The target is a DUF2190 family protein: MPFIRDASFDAALGDVNDGTRIDICSQEPTTYAEATSTYTLGNKTGLTVGAPADRSPSGRKVTVPAITDGSVTGTGTATHWALTNGTDTLYATGALASSQGVTSGNTFTLDAIDIGIADAA

The starting binder is a nanobody, numbered sequentially along its chain: EVQLVESGGGLVQAGGSLRLFCAASGFTLSGGIMAWLRQAPGKRREWVALILAEGRTHYAKSVKDRFTISRDNAKNTVSLQMNSLKPEDTAIYFCAKITNGQGGYIDSWGQGTQVTVSS

All structures and outcomes here are computed predictions, unverified by measurement.

## Candidate 1

Binder Gly31 hydrogen-bonds through its backbone to target Thr93. Does G31S outperform the starting design, our first baseline?

No, it is predicted to underperform and is dropped. The model cannot place it reliably, leaving the cause unclear.

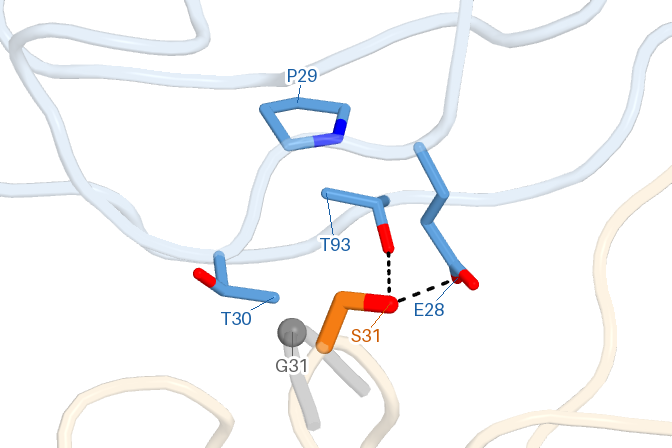
G31S near target Glu28 and Thr93, with the old side chain gray, the new orange and target residues blue. In every panel, a dashed line is a polar contact in that particular model; the discussion ignores those that don't recur across predictions.

## Candidate 2

Binder Thr99 grazes target Thr93 and Gly116, binder Asn100 grazes target Trp81, Ile113 and Asp114, and binder Ile106 makes no lasting contact. True or false: T99G/N100T/I106D changes binding very little?

False; predicted binding improves, and this becomes the baseline. Gly99 pairs backbones with target Gly116. Thr100 rests against target Trp81 and Ile115 and hydrogen-bonds to Trp81 and the Thr93 backbone, while binder Asp106 stays unengaged. These bonds to the target's strands may explain the gain, though no substitution is isolated.

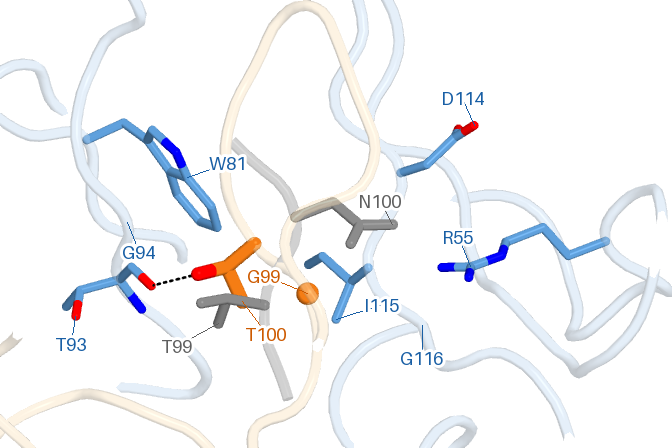
N100T/T99G near target Trp81, Thr93 and Gly116.

## Candidate 3

Binder Leu52 and Tyr105 lie against target Asp15 and Arg55 respectively, and binder Lys97 brushes target Ile117. Any benefit from L52N/K97P/Y105R?

None; it is a large predicted liability, and the baseline stays. No dependable arrangement emerges. Proline may distort the binder's CDR3 loop, or the new arginine may repel target Arg55.

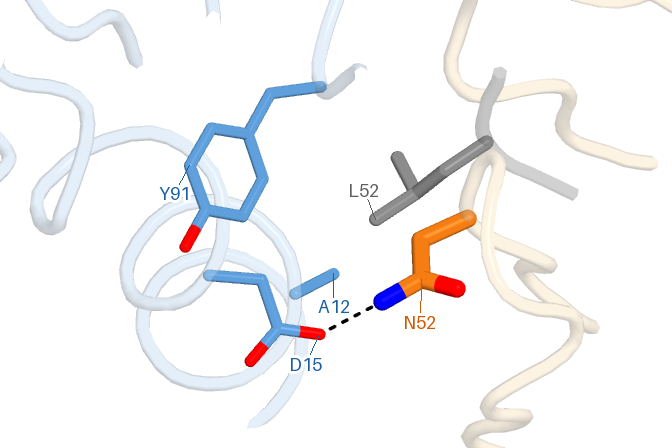
L52N near target Ala12, Asp15 and Tyr91.

## Candidate 4

Binder Ala53 touches target Leu90 and Tyr91, while binder Gly99 and Thr100 bond to target Gly116, Trp81 and Thr93. Does A53S/G99T/T100N loosen the hold?

Yes, the modelled hold weakens, so the baseline stays. Placement is uncertain, but restoring the starting residues at 99 and 100 plausibly sacrifices those bonds.

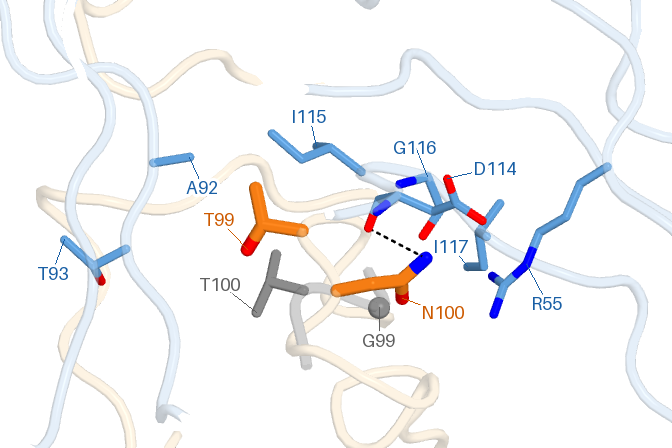
T100N/G99T near target Thr93 and Gly116.

## Candidate 5

Does A53P/G99T/T100N, which pairs the same reversions with proline at the contact with target Leu90 and Tyr91, outperform the baseline?

No, it is expected to bind less well and is dropped. Its position is unresolved, but two similar losses cast suspicion on the shared reversions.

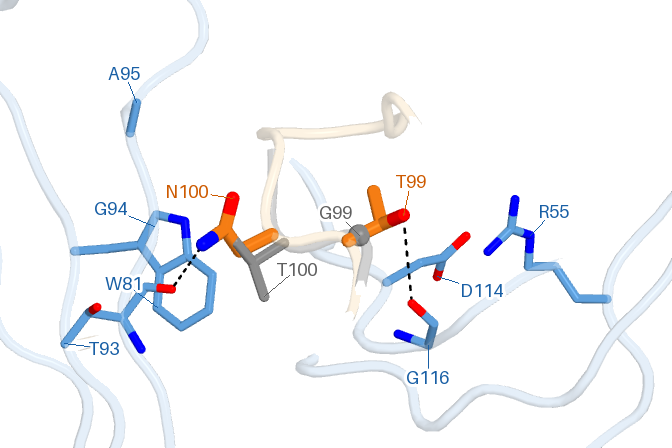
T100N/G99T near target Trp81, Thr93 and Gly116.

## Candidate 6

Binder Gly31 and Gly99 bond to target Thr93 and Gly116, and binder Glu54 to the backbones of target Tyr32 and Leu90. True or false: G31R/E54Q/G99L makes little difference?

False; computed binding deteriorates, and the baseline stays. Replacing two flexible glycines might disturb their backbone bonds, but no reliable structure confirms this.

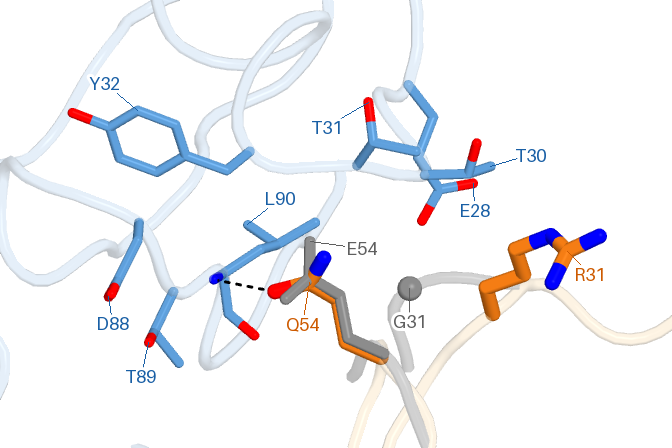
E54Q/G31R near target Glu28, Tyr32 and Leu90.

## Candidate 7

Binder Leu52 meets target Asp15, binder Ala96 grazes target Ile117, and binder Tyr105 meets target Arg55. Any gain from L52Y/A96Y/Y105F?

Neither gain nor harm is predicted, so it is not kept. Tyr52 touches target Asp15, Val16 and Tyr91; Tyr96 meets target Ile117 and bonds to the Ala118 backbone; Phe105 touches target Arg55, Lys61, Asp114 and Ile115. Packing lost elsewhere may offset the rings' wider reach.

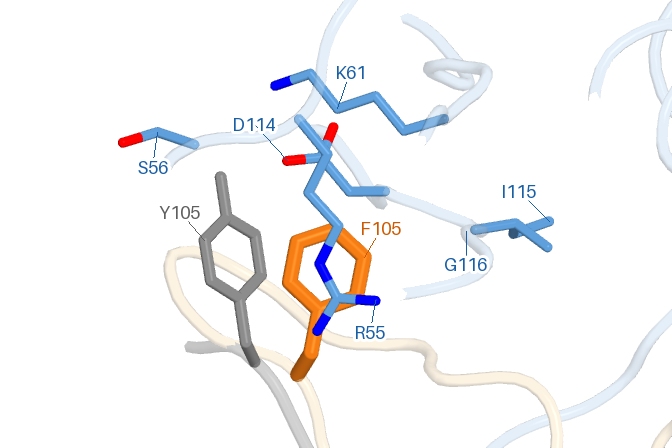
Y105F near target Arg55, Lys61 and Asp114.

## Candidate 8

Binder Ala53 sits against target Leu90 and Tyr91, and binder Thr100 against target Trp81 and Ile115. Does A53W/T100L weaken the grip?

Yes, the predicted grip is far weaker, and the baseline stays. The model settles on no placement. Bulkier side chains may crowd these sites, and leucine lacks the hydroxyl that bonds to target Thr93.

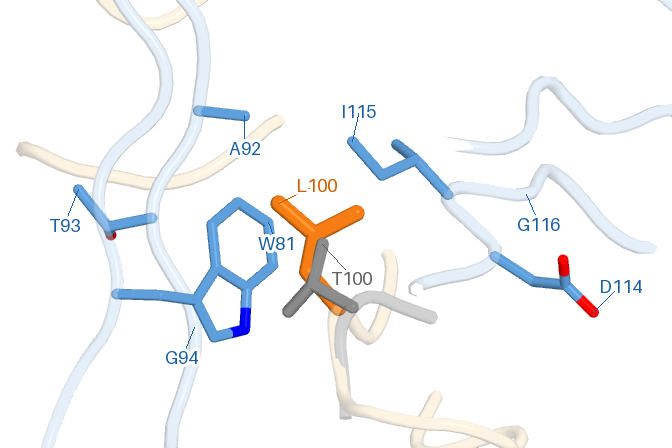
T100L near target Trp81, Thr93 and Ile115.

## Candidate 9

Does G31A, adding a methyl group where the binder's backbone bonds to target Thr93, beat the baseline?

No, predicted performance is on par, and glycine stays. Ala31 touches target Glu28 but loses the Thr93 bonds, perhaps an even trade.

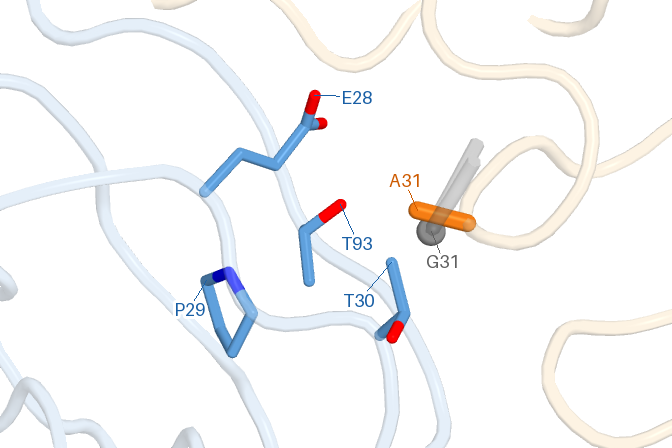
G31A near target Glu28 and Thr93.

## Candidate 10

Binder Ser30 brushes target Thr30, binder Thr100 bonds to target Trp81 and Thr93, and binder Gln102 to the backbones of target Ala97 and Asp111. True or false: S30H/T100V/Q102L hardly affects binding?

False; modelled binding worsens, and the baseline stays. The geometry is uncertain, but valine and leucine cannot make side-chain hydrogen bonds, a likely cost despite their roughly similar sizes to the residues they replace.

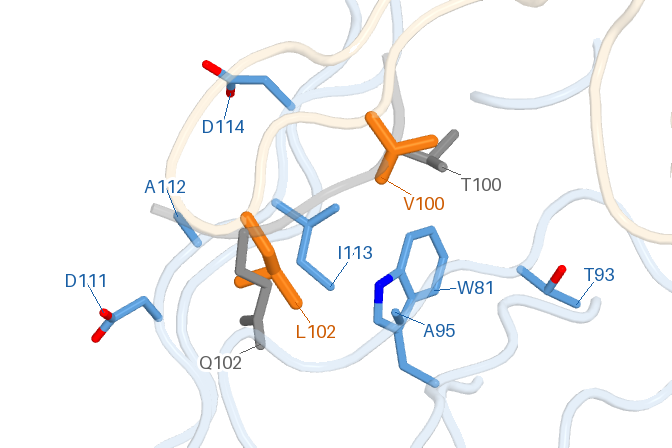
Q102L/T100V near target Trp81, Thr93 and Asp111.

## Candidate 11

Binder Gly31, Ala53 and Gly99 contact target Thr93, the Leu90–Tyr91 pair and Gly116, respectively. Any advantage in G31A/A53G/G99T?

None; it is a predicted liability and is dropped. No trustworthy complex emerges. Since G31A alone is neutral on this baseline, lost packing at 53 or branched threonine at 99 seems the likelier cause.

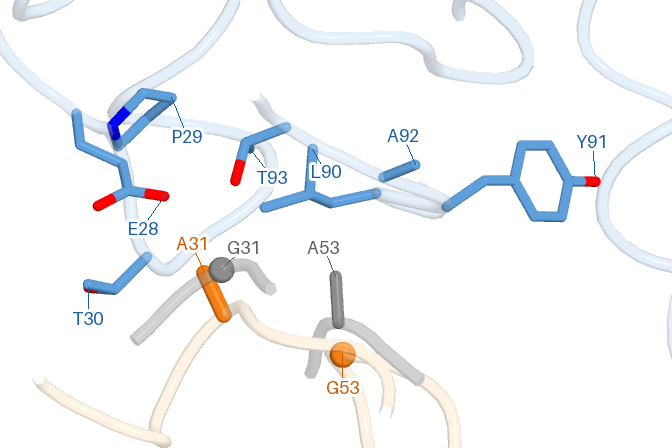
G31A/A53G near target Glu28, Leu90 and Tyr91.

## Candidate 12

Binder Gly31 and Gly99 bond to target Thr93 and Gly116, while binder Tyr105 leans on target Arg55. Does G31D/G99K/Y105W reduce the hold?

Yes, the computed hold falls sharply, and the baseline stays. With placement unresolved, charge repulsion is only a guess: aspartate could approach target Glu28, and lysine target Arg55.

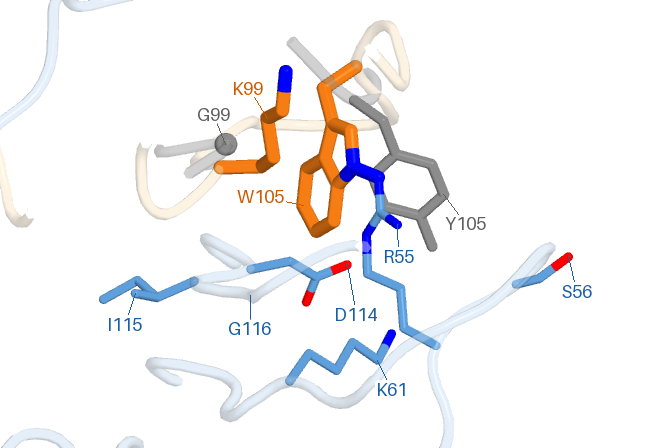
Y105W/G99K near target Arg55, Asp114 and Gly116.

## Candidate 13

Binder Thr28 skims target Glu28, and binder Gly99 pairs with target Gly116. Does T28H/G99H outperform the baseline?

No, it is predicted to perform comparably and is not kept. His28 touches target Glu28 and Thr30. His99 touches target Asp114 and preserves the Gly116 bond, suggesting that this backbone pairing does not require glycine.

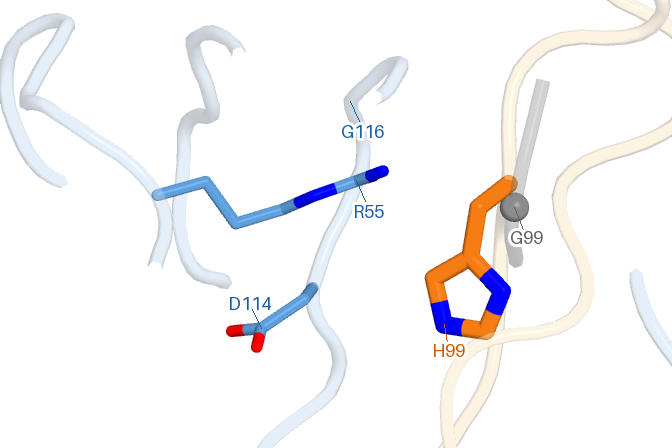
G99H near target Asp114 and Gly116.

## Candidate 14

Binder Ala53 meets target Leu90 and Tyr91, binder Gly101 grazes target Ala95, Ile113 and Asp114, and binder Gly103 has no stable partner. True or false: A53P/G101S/G103R changes little?

False; predicted binding strengthens, making this the baseline. Pro53 keeps alanine's contacts and Ser101 only brushes target Ala95. Arg103 bonds to the target's Leu96 backbone and touches Ala97, while binder Gln102 gains a backbone bond with target Ala95. This extended CDR3 contact may underlie the joint gain.

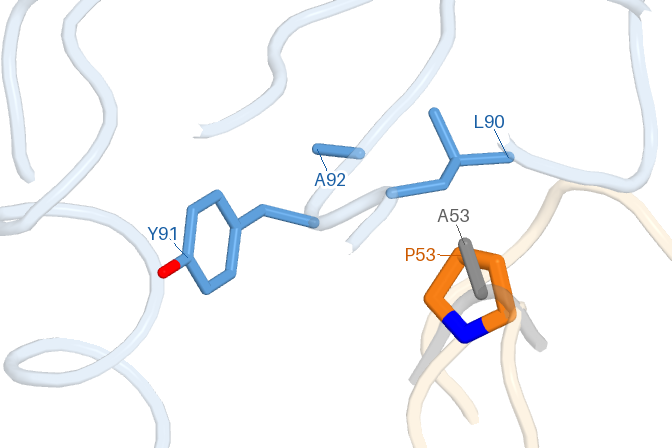
A53P near target Leu90, Tyr91 and Ala92.

## Candidate 15

Binder Gly31 and Gly99 still bond to target Thr93 and Gly116, while binder Glu54 now skims target Thr89 and Leu90. Any benefit from G31R/E54L/G99Q?

None; it is a severe predicted liability and is dropped. No convincing placement explains why, though arginine may be too large for position 31.

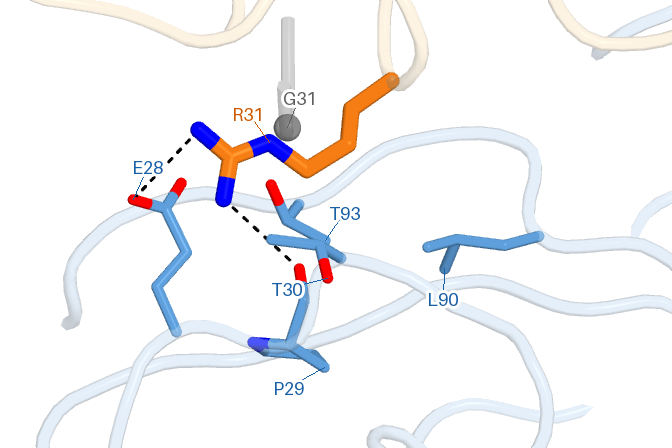
G31R near target Glu28, Thr30 and Thr93.

## Candidate 16

On the present baseline, does G31A, replacing the glycine bonded to target Thr93, loosen the hold?

No, the predicted hold becomes firmer, and this becomes the baseline. Ala31 again trades that bond for contact with target Glu28, which now also hydrogen-bonds to binder Thr28. Binder Leu52 and Arg56 gain contacts with target Tyr91 and Thr89. Neutral earlier, the methyl group apparently depends on the surrounding loops for its value.

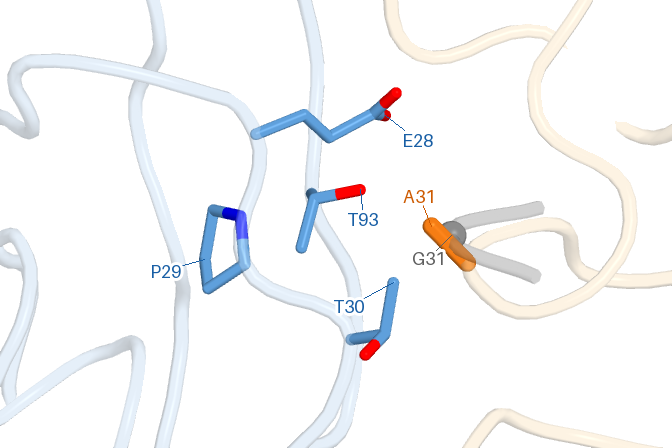
G31A near target Glu28, Pro29 and Thr93.

## Candidate 17

Binder Gly55 makes no persistent contact, while binder Tyr105 touches target Arg55 and hydrogen-bonds to target Asp114. Does G55D/Y105G outperform the baseline?

Yes, it is predicted to bind better and is kept. Neither new residue steadily touches the target, though binder Arg44, Trp47 and Leu52 gain contacts with target Arg5, Ala11 and Asp15 as other contacts disappear. These shifts do not clearly explain the gain.

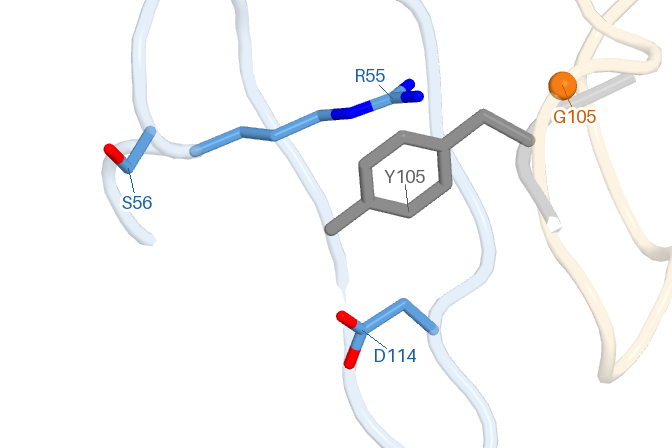
Y105G near target Arg55 and Asp114.

## What do the predictions favor?

The best design carries G31A/A53P/G55D/T99G/N100T/G101S/G103R/Y105G/I106D and is predicted to bind far better than the start: EVQLVESGGGLVQAGGSLRLFCAASGFTLSAGIMAWLRQAPGKRREWVALILPEDRTHYAKSVKDRFTISRDNAKNTVSLQMNSLKPEDTAIYFCAKIGTSQRGGDDSWGQGTQVTVSS

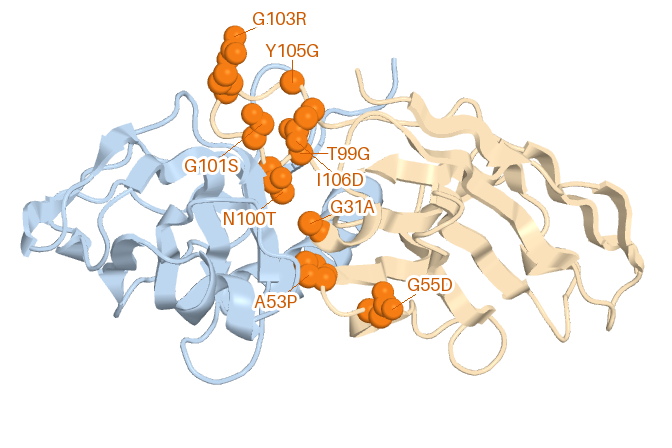
The final complex, with the target pale blue, the binder pale orange and side chains that differ from the start as orange spheres.

The predictions favor a CDR3 that hydrogen-bonds to the target's backbone. Binder position 99 pairs with target Gly116, using glycine or possibly histidine. Small, polar Thr100 reaches target Trp81 and Thr93, and the longer Gln102 bonds to target Ala95, Ala97 and Asp111. Nearby, the binder's hydrophobic Ile98 and Trp109 cover target Ile117, and its Asp107 forms a salt bridge with target Arg55.

Elsewhere, they favor compact binder residues: alanine at 31 against target Glu28, and proline or alanine at 53 against target Leu90 and Tyr91. Along the target's helix, aromatic binder Trp47 covers target Ser8, Ala11 and Ala12, while binder Arg56 and His58 offer target Asp15 a positive charge and a hydrogen bond.

They disfavor serine or charged residues at binder position 31, replacing Thr100 or Gln102, and tryptophan at 53. Apart from G31S, those warnings come from combined substitutions and remain tentative. Extra aromatic contact alone does not ensure better predicted binding.